The starting design was a 64-residue minibinder that laid two helices against an anti-sigma factor antagonist from Bacillales. Its first helix ran along a largely polar stretch of the target, and its second rested on a more hydrophobic, helical surface. All the structures and outcomes described here were computed, and none was measured at the bench.

Target sequence: MEQKTATLQVEEKDTYMIIKFSGHLQYGLIEEVKKQLQTTPFTEGRNFILDMSNVQNIDSTGFGMIVNFAKKVSQNNKKIAIIVVDTFVRRLFSISQCDKIFPIVESEAAALGIIKQPIETELSITDY

Starting binder sequence: SAEYDEFIATNIRTLVHLDEEGLKKMAGILKKIIEELPPERKRYHLRRLRERVEEILRENRRRQ

Co-folded model of the target and the binder:
């Protein structure tokens, strides 16, 4: 049995942040990822992309961590998009109905389309 | 596939770390995922899920 790990990388962009999760987001492995998520000064003023494309497995503890962070972003009136490629992980979001609350997409390009467009462009184009 | 079985097995094993409300919610989600499997694999995983949930609930009541 190979050693399993969970890691997190943060990429700060001009108007948004990308949080990249990797490995096995499950109980016993995500303690450092949770600490990084809680203590990183990235929760204010920015839209987020959660990139789970390199997540190999996830359990309810890891899933709860993702959902709780996404809720915090939405509570601060910022946009979030979650990149999920793995079919089983996508199914978890679908059955839990979290895909009805948070945009679930399959690529970074699609995530960018979600987080960049509607607030500034459409609202700014109003006649008054 | 073997990935599907690993996903289900991991989630059945780690249910013990949830509180009772989370346990029941996640068990319901897992049941829906398992019901998409062919009958032989479905019966196998449903039995394991039920046995695991019952075990955890008995232990929780014993400790209270």
């Amino acid at each position: 049995m190979e050693q399993k790990t969970a890691t997190l990388q943060v990429e700060e962009k001009d108007t948004y942040m990308i949080i990249k999760f990797s490995g096995h987001l499950q109980y016993g492995l995500i303690e450092e990822v949770k600490k990084q998520l809680q203590t990183t000064p990235f929760t204010e003023g920015r839209n987020f992309i959660l990139d789970m494309s390199n997540v190999q497995n996830i359990d309810s503890t890891g899933f709860g961590m993702i959902v709780n962070f996404a809720k915090k972003v939405s509570q601060n009136n910022k946009k979030i998009a979650i990149i999920v490629v793995d079919t089983f992980v996508r199914r978890l979001f679908s059955i839990s109905q979290c895909d009805k609350i948070f945009p679930i997409v399959e690529s970074e390009a699609a995530a960018l389309g979600i987080i960049k467009q509607p607030i500034e462009t459409e609202l700014s184009i109003t006649d008054y | 596939s073997a990935e599907y079985d690993e996903f289900i097995a991991t989630n059945i094993r780690t249910l013990v770390h949830l509180d009772e409300e989370g346990l029941k919610k996640m068990a319901g989600i897992l049941k829906k995922i398992i019901e998409e499997l062919p009958p032989e694999r479905k019966r196998y995983h449903l039995r394991r899920l039920r046995e695991r949930v019952e075990e955890i609930l008995r232990e929780n009541r014993r400790r209270q």

On the binder's first helix, Glu3, Tyr4 and Phe7 gathered around the target's Phe88, while Thr10, Asn11 and Thr14 hydrogen-bonded to the target segment from Asn57 to Ser60. Leu18, in the connecting loop, touched that same serine. From the second helix, Met26, Ile29, Lys32 and Ile33 covered the target's Leu92, Ile95 and Ser96.

The first design put isoleucine in place of Glu36, a second-helix residue that lay against the target's Arg91 and formed a salt bridge with it. It scored below the starting design, and the binder could not be placed on the target with confidence. Isoleucine has no charge to offer an arginine, so loss of the ion pair was the likely cost.

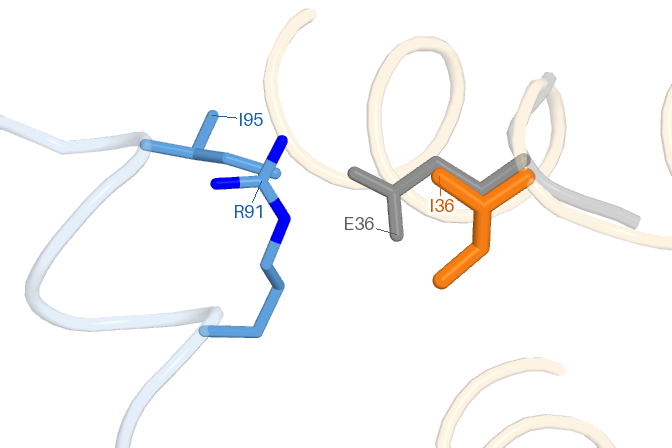
Isoleucine (orange) in place of Glu36 (gray), with the target's Arg91 and Ile95 (blue), the variant overlaid on the earlier pose. Throughout, dashed lines are the polar contacts of just the one model drawn; the description keeps to bonds found in a majority of the models.

Next came isoleucine in place of Tyr4, which leaned on the target's Phe88 from the start of the first helix. Predicted affinity was lower than for the starting design, and no reliable binding geometry emerged. A short, branched side chain probably could not reproduce the contact between aromatic rings.

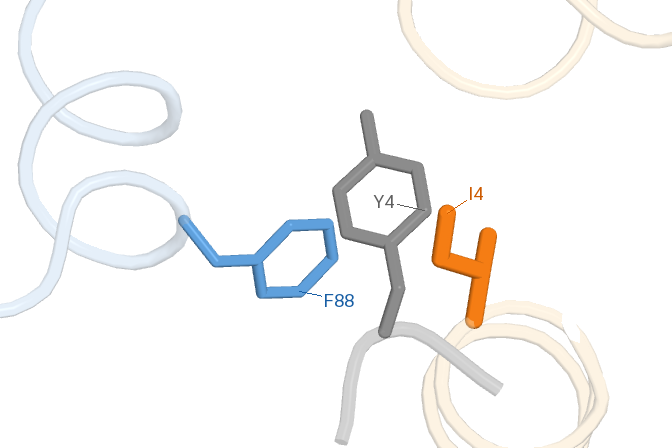
Isoleucine in place of Tyr4, beside the target's Phe88.

Tyrosine in place of Glu36 again changed the binder's partner for the target's Arg91. The predicted effect was negative, with the pose uncertain. An aromatic ring can stack on arginine, but this result and the isoleucine together suggested that the site preferred a carboxylate.

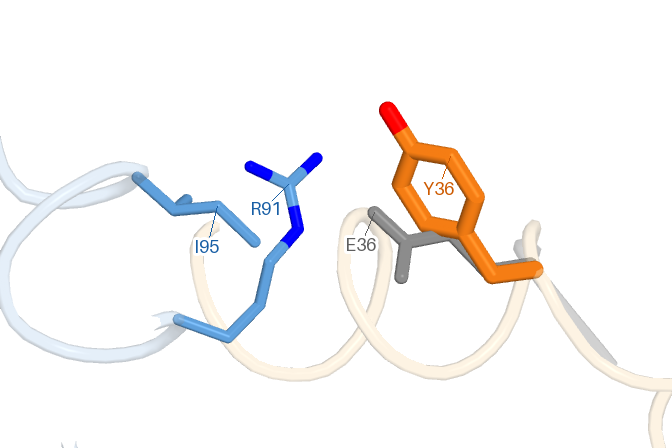
Tyrosine in place of Glu36, overlaid on the earlier pose, with the target's Arg91 and Ile95.

One turn back along the second helix, asparagine went in place of Lys32, which lay across the target's Ile95. This design scored below the start. There was no dependable complex to inspect, but lysine's long aliphatic stem can cover a hydrophobic neighbor, and asparagine may have been too short and polar to do so.

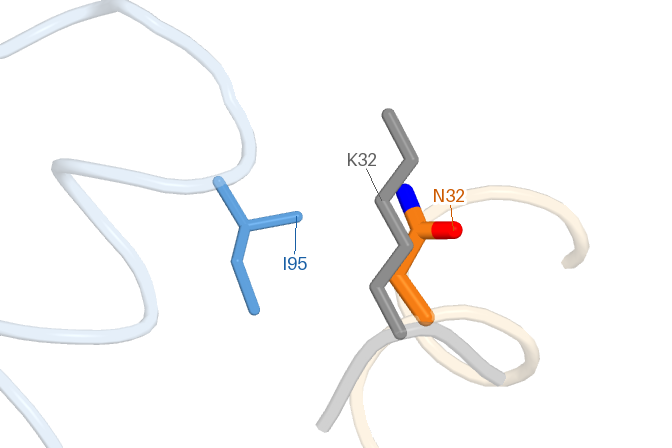
Asparagine in place of Lys32, near the target's Ile95.

In the binder's loop, phenylalanine was tried in place of Leu18, the residue resting on the target's Ser60. Predicted affinity was lower than the starting design's, and the binding mode was unresolved. The rigid, bulkier ring may have fitted poorly where leucine had sat.

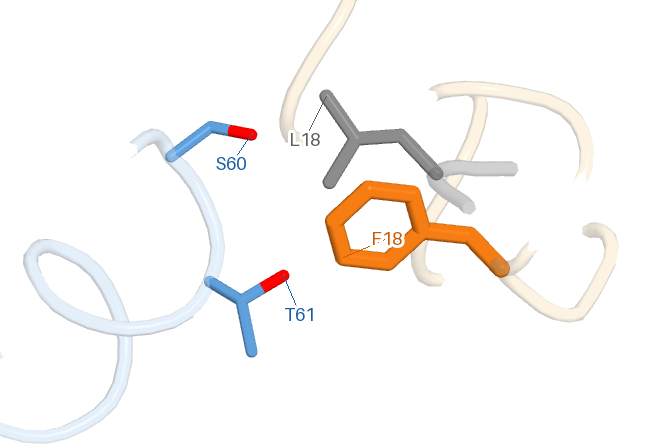
Phenylalanine in place of Leu18, with the target's Ser60 and Thr61.

Asparagine in place of Arg13 altered a first-helix residue that only grazed the target's Gln26. The design scored below the start, which therefore remained the current lead. Its placement was doubtful, and so marginal an original contact did not explain the drop.

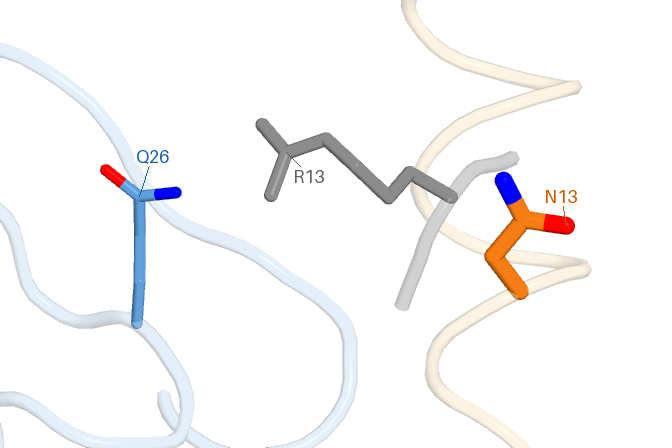
Asparagine in place of Arg13, near the target's Gln26.

Near the binder's amino terminus, lysine went in place of Glu3, which sat against the target's Phe88. Predicted affinity was far higher, and this design became the current lead. Lys3 formed a salt bridge with the target's Asp86 and lay along its Gln56. Nearby, the binder's Tyr4 picked up the target's Thr87 and Phe7 reached its Gln56 and Asn57, although the binder's Glu6 lost a salt bridge to the target's Lys4. Removing a negative charge near Asp86 probably relieved repulsion and let this end of the helix settle.

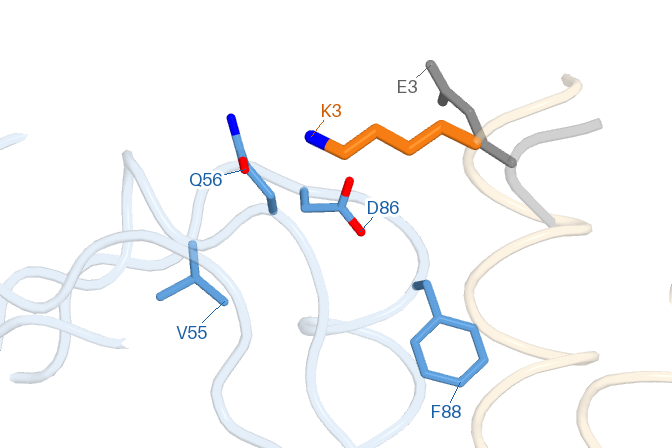
Lysine in place of Glu3, among the target's Val55, Gln56, Asp86 and Phe88.

With Lys3 carried forward, methionine was put in place of Tyr4, whose ring now touched the target's Thr87 and Phe88. The predicted effect was negative. Methionine kept the contact with Phe88 but not the one with Thr87. As with isoleucine earlier, hydrophobicity alone seemed a poor substitute for tyrosine's broad, flat ring.

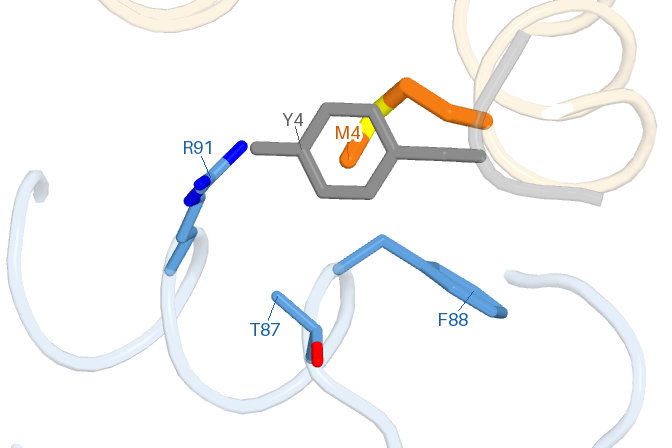
Methionine in place of Tyr4, with the target's Thr87, Phe88 and Arg91.

Farther along the first helix came asparagine in place of Thr14, which nestled against the target's Asp59 and hydrogen-bonded to it. The design scored about level with the current lead and was not retained. Asparagine preserved both interactions, suggesting that either small hydrogen-bond donor could serve the aspartate.

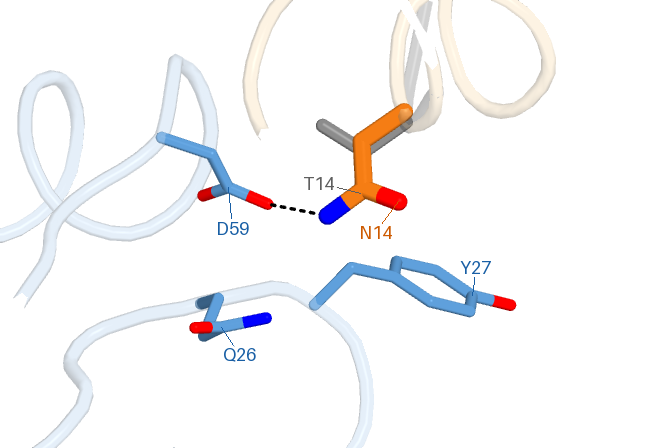
Asparagine in place of Thr14, with the target's Gln26, Tyr27 and Asp59.

The next mutation was phenylalanine in place of Met26, a second-helix residue that in the current lead contacted the target's Ser60. It scored above that design and took over as the current lead. The ring held on to Ser60 and also engaged the target's Leu92, which methionine had touched in the starting design. A larger, stiffer hydrophobic group plausibly filled the space between them more steadily.

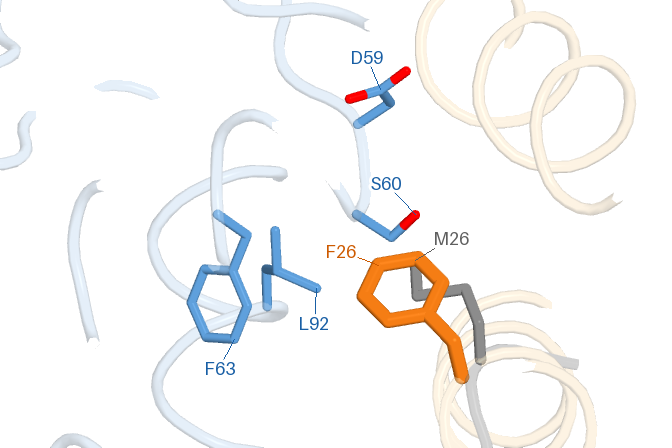
Phenylalanine in place of Met26, among the target's Asp59, Ser60, Phe63 and Leu92.

On the binder carrying Lys3 and Phe26, methionine went in place of Leu18, still seated on the target's Ser60. Predicted affinity was far lower. Methionine touched Ser60 too, and the binder's Asn11 even gained contact with the target's Phe88, so the contacts did not account for the loss. Since phenylalanine had also scored below leucine, the loop may have depended on leucine's compact, branched shape.

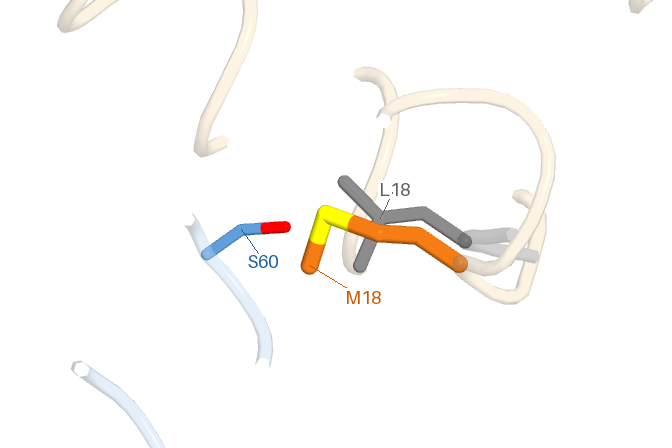
Methionine in place of Leu18, beside the target's Ser60.

Glutamate in place of Ile8 changed a first-helix residue that pressed on the target's Phe88 in the current lead. The predicted effect was strongly negative. Glu8 found no lasting partner, the binder's Tyr4 lost the target's Thr87, and Phe7 came away from the target's Gln56 and Asn57. A charge where a hydrophobic side chain had met Phe88 likely unsettled this whole end of the helix.

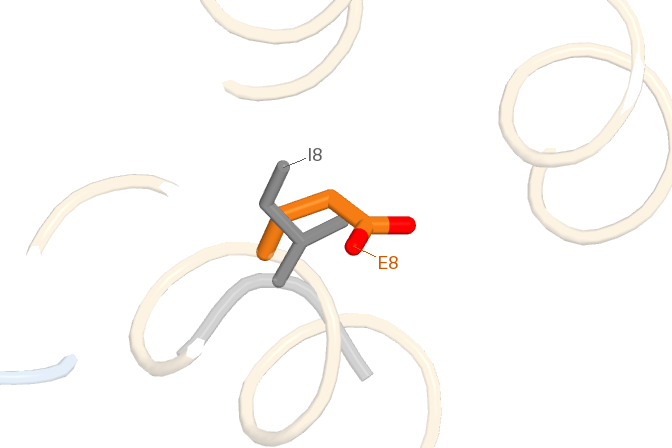
Glutamate in place of Ile8, with the earlier binder overlaid on the new pose and no target residue near enough to draw.

Isoleucine was then tried in place of Thr10, which both touched and hydrogen-bonded to the target's Asn57 from the first helix. This design scored below the current lead. Isoleucine stayed against Asn57 without the hydrogen bond, and the binder's Phe7 lost contact with the target's Ile58. A larger side chain with no hydroxyl appeared less suited to this polar loop.

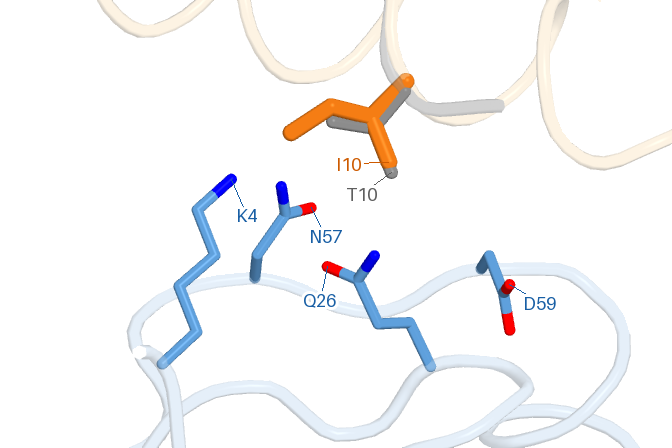
Isoleucine in place of Thr10, with the target's Lys4, Gln26, Asn57 and Asp59.

Another design had leucine in place of Phe7, whose ring reached from the first helix to the target's Gln56, Asn57, Ile58, Asp86, Phe88 and Val89. Predicted affinity was essentially unchanged, and the current lead stood. Leucine retained only Asn57 and Phe88, while the binder's Asn11 also came into contact with Phe88. The ring's extensive packing was apparently worth less than it looked, perhaps because much of its surroundings was polar.

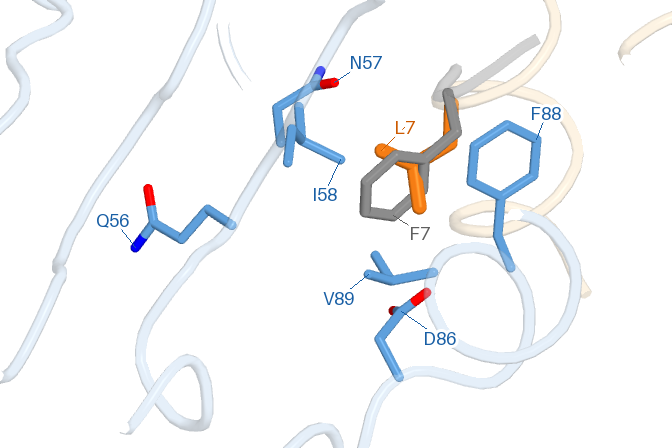
Leucine in place of Phe7, among the target's Gln56, Asn57, Ile58, Asp86, Phe88 and Val89.

Glutamine in place of Phe7 changed the same ring, lodged between the target's Gln56 and Phe88 segments. The predicted effect was positive, making this the current lead. Gln7 kept contact with the target's Asn57 and Phe88 and hydrogen-bonded to Asp86 and the backbone of Gln56. The binder's Lys3 also gained a hydrogen bond to Gln56, and its Asn11 met Phe88. In exchange, the binder's Thr10 lost its hydrogen bond and packing with Asn57, and Thr14 its packing against the target's Asp59. The amide probably satisfied polar groups that phenylalanine and leucine could not.

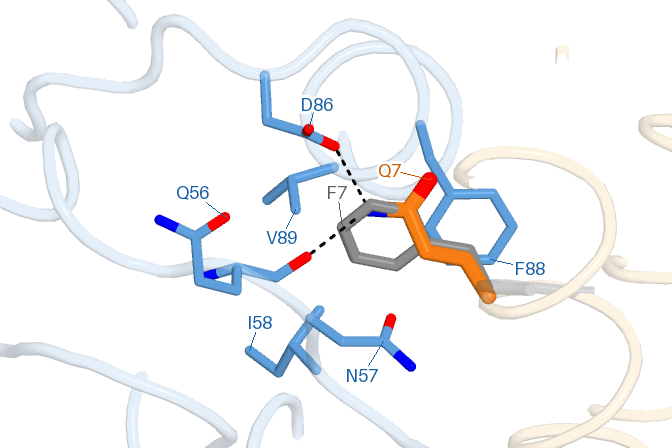
Glutamine in place of Phe7, among the target's Gln56, Asn57, Ile58, Asp86, Phe88 and Val89.

With Gln7 now kept as well, glutamine went in place of Arg13, which still only brushed the target's Gln26. The predicted effect was neutral, so arginine stayed. Gln13 made no persistent contact with the target, implying that arginine contributed little there. The earlier drop with asparagine might have reflected its poorer helix propensity or the different background.

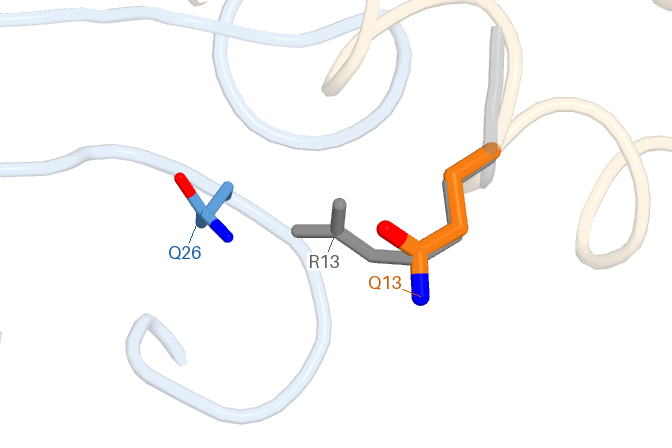
Glutamine in place of Arg13, near the target's Gln26.

Serine in place of Thr10 trimmed a residue that by now made only glancing contact with the target's Lys4, Gln26 and Asn57. It scored on a par with the current lead and was not carried forward. Ser10 hydrogen-bonded to Asn57, while the binder's Glu6 lost its salt bridge to the target's Lys4, which had re-formed in the current lead. The gain and loss may have offset each other.

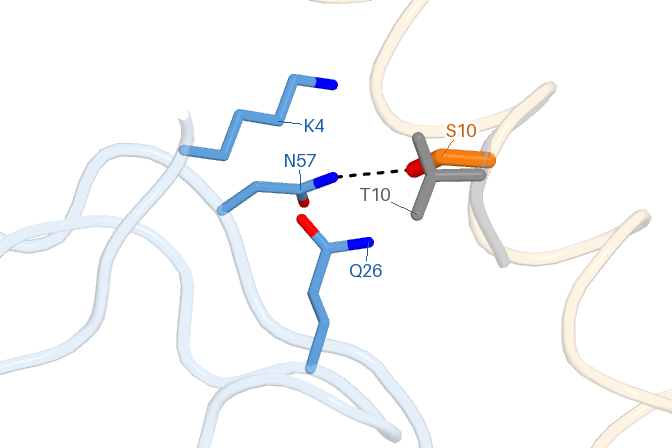
Serine in place of Thr10, with the target's Lys4, Gln26 and Asn57.

Glutamine was also tried in place of Lys3, which paired with the target's Asp86 and lay hydrogen-bonded along its Gln56. Predicted affinity stayed about the same, and lysine was kept. Gln3 exchanged those interactions for a hydrogen bond to Asp86. That a neutral residue did as well suggested that the earlier large gain owed more to removing glutamate than to adding a positive charge.

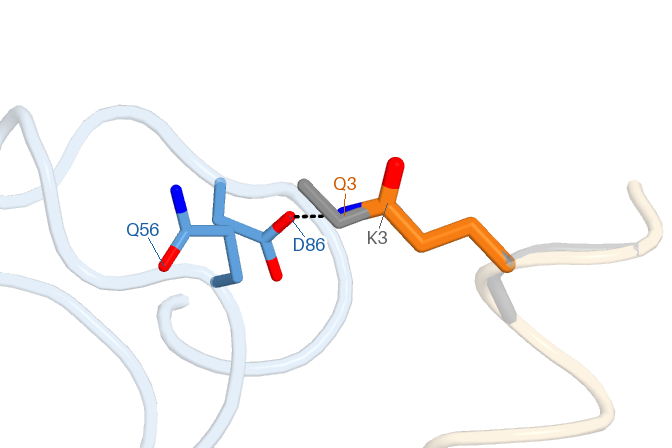
Glutamine in place of Lys3, with the target's Gln56 and Asp86.

The best design overall carried lysine in place of Glu3, glutamine in place of Phe7 and phenylalanine in place of Met26. It scored far above the start, and its interface was predicted with confidence.

Final binder sequence: SAKYDEQIATNIRTLVHLDEEGLKKFAGILKKIIEELPPERKRYHLRRLRERVEEILRENRRRQ

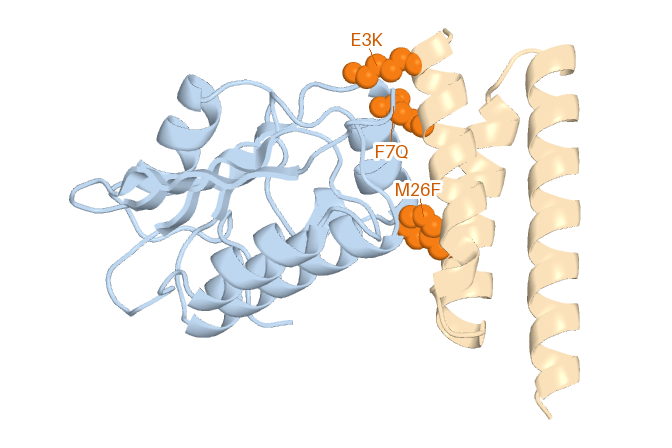
The whole final complex, with the target pale blue, the binder pale orange and the side chains that differ from the start as orange spheres.

Taken together, the predictions favored a binder that offered hydrogen-bond donors to the target's Gln56 and Asp86: lysine or glutamine at position 3, and glutamine at position 7. Right beside them, the target's Phe88 was best served by tyrosine at binder position 4 and a hydrophobic residue such as isoleucine at 8. Along the target's Asn57 to Asp59 loop, small polar side chains suited the binder, with threonine or serine at 10 and threonine or asparagine at 14. The binder's loop did best with leucine at 18. On the second helix, the predictions preferred an aromatic ring at 26, against the target's Ser60, Phe63 and Leu92, a long side chain at 32 over its Ile95, and an acid at 36 for its Arg91, though the alternatives at 32 and 36 gave no trustworthy structures. The binder's Glu6, Asn11, His17, Ile29 and Ile33 also lined the interface but were never varied.

The predictions weighed most heavily against glutamate at binder positions 3 or 8 and methionine at 18. They also disfavored aliphatic replacements at 4 or 10, phenylalanine at 18, asparagine at 13 or 32, and loss of the charge at 36. In these models, matching each side chain to the local chemistry of the target counted for more than simply touching more of it.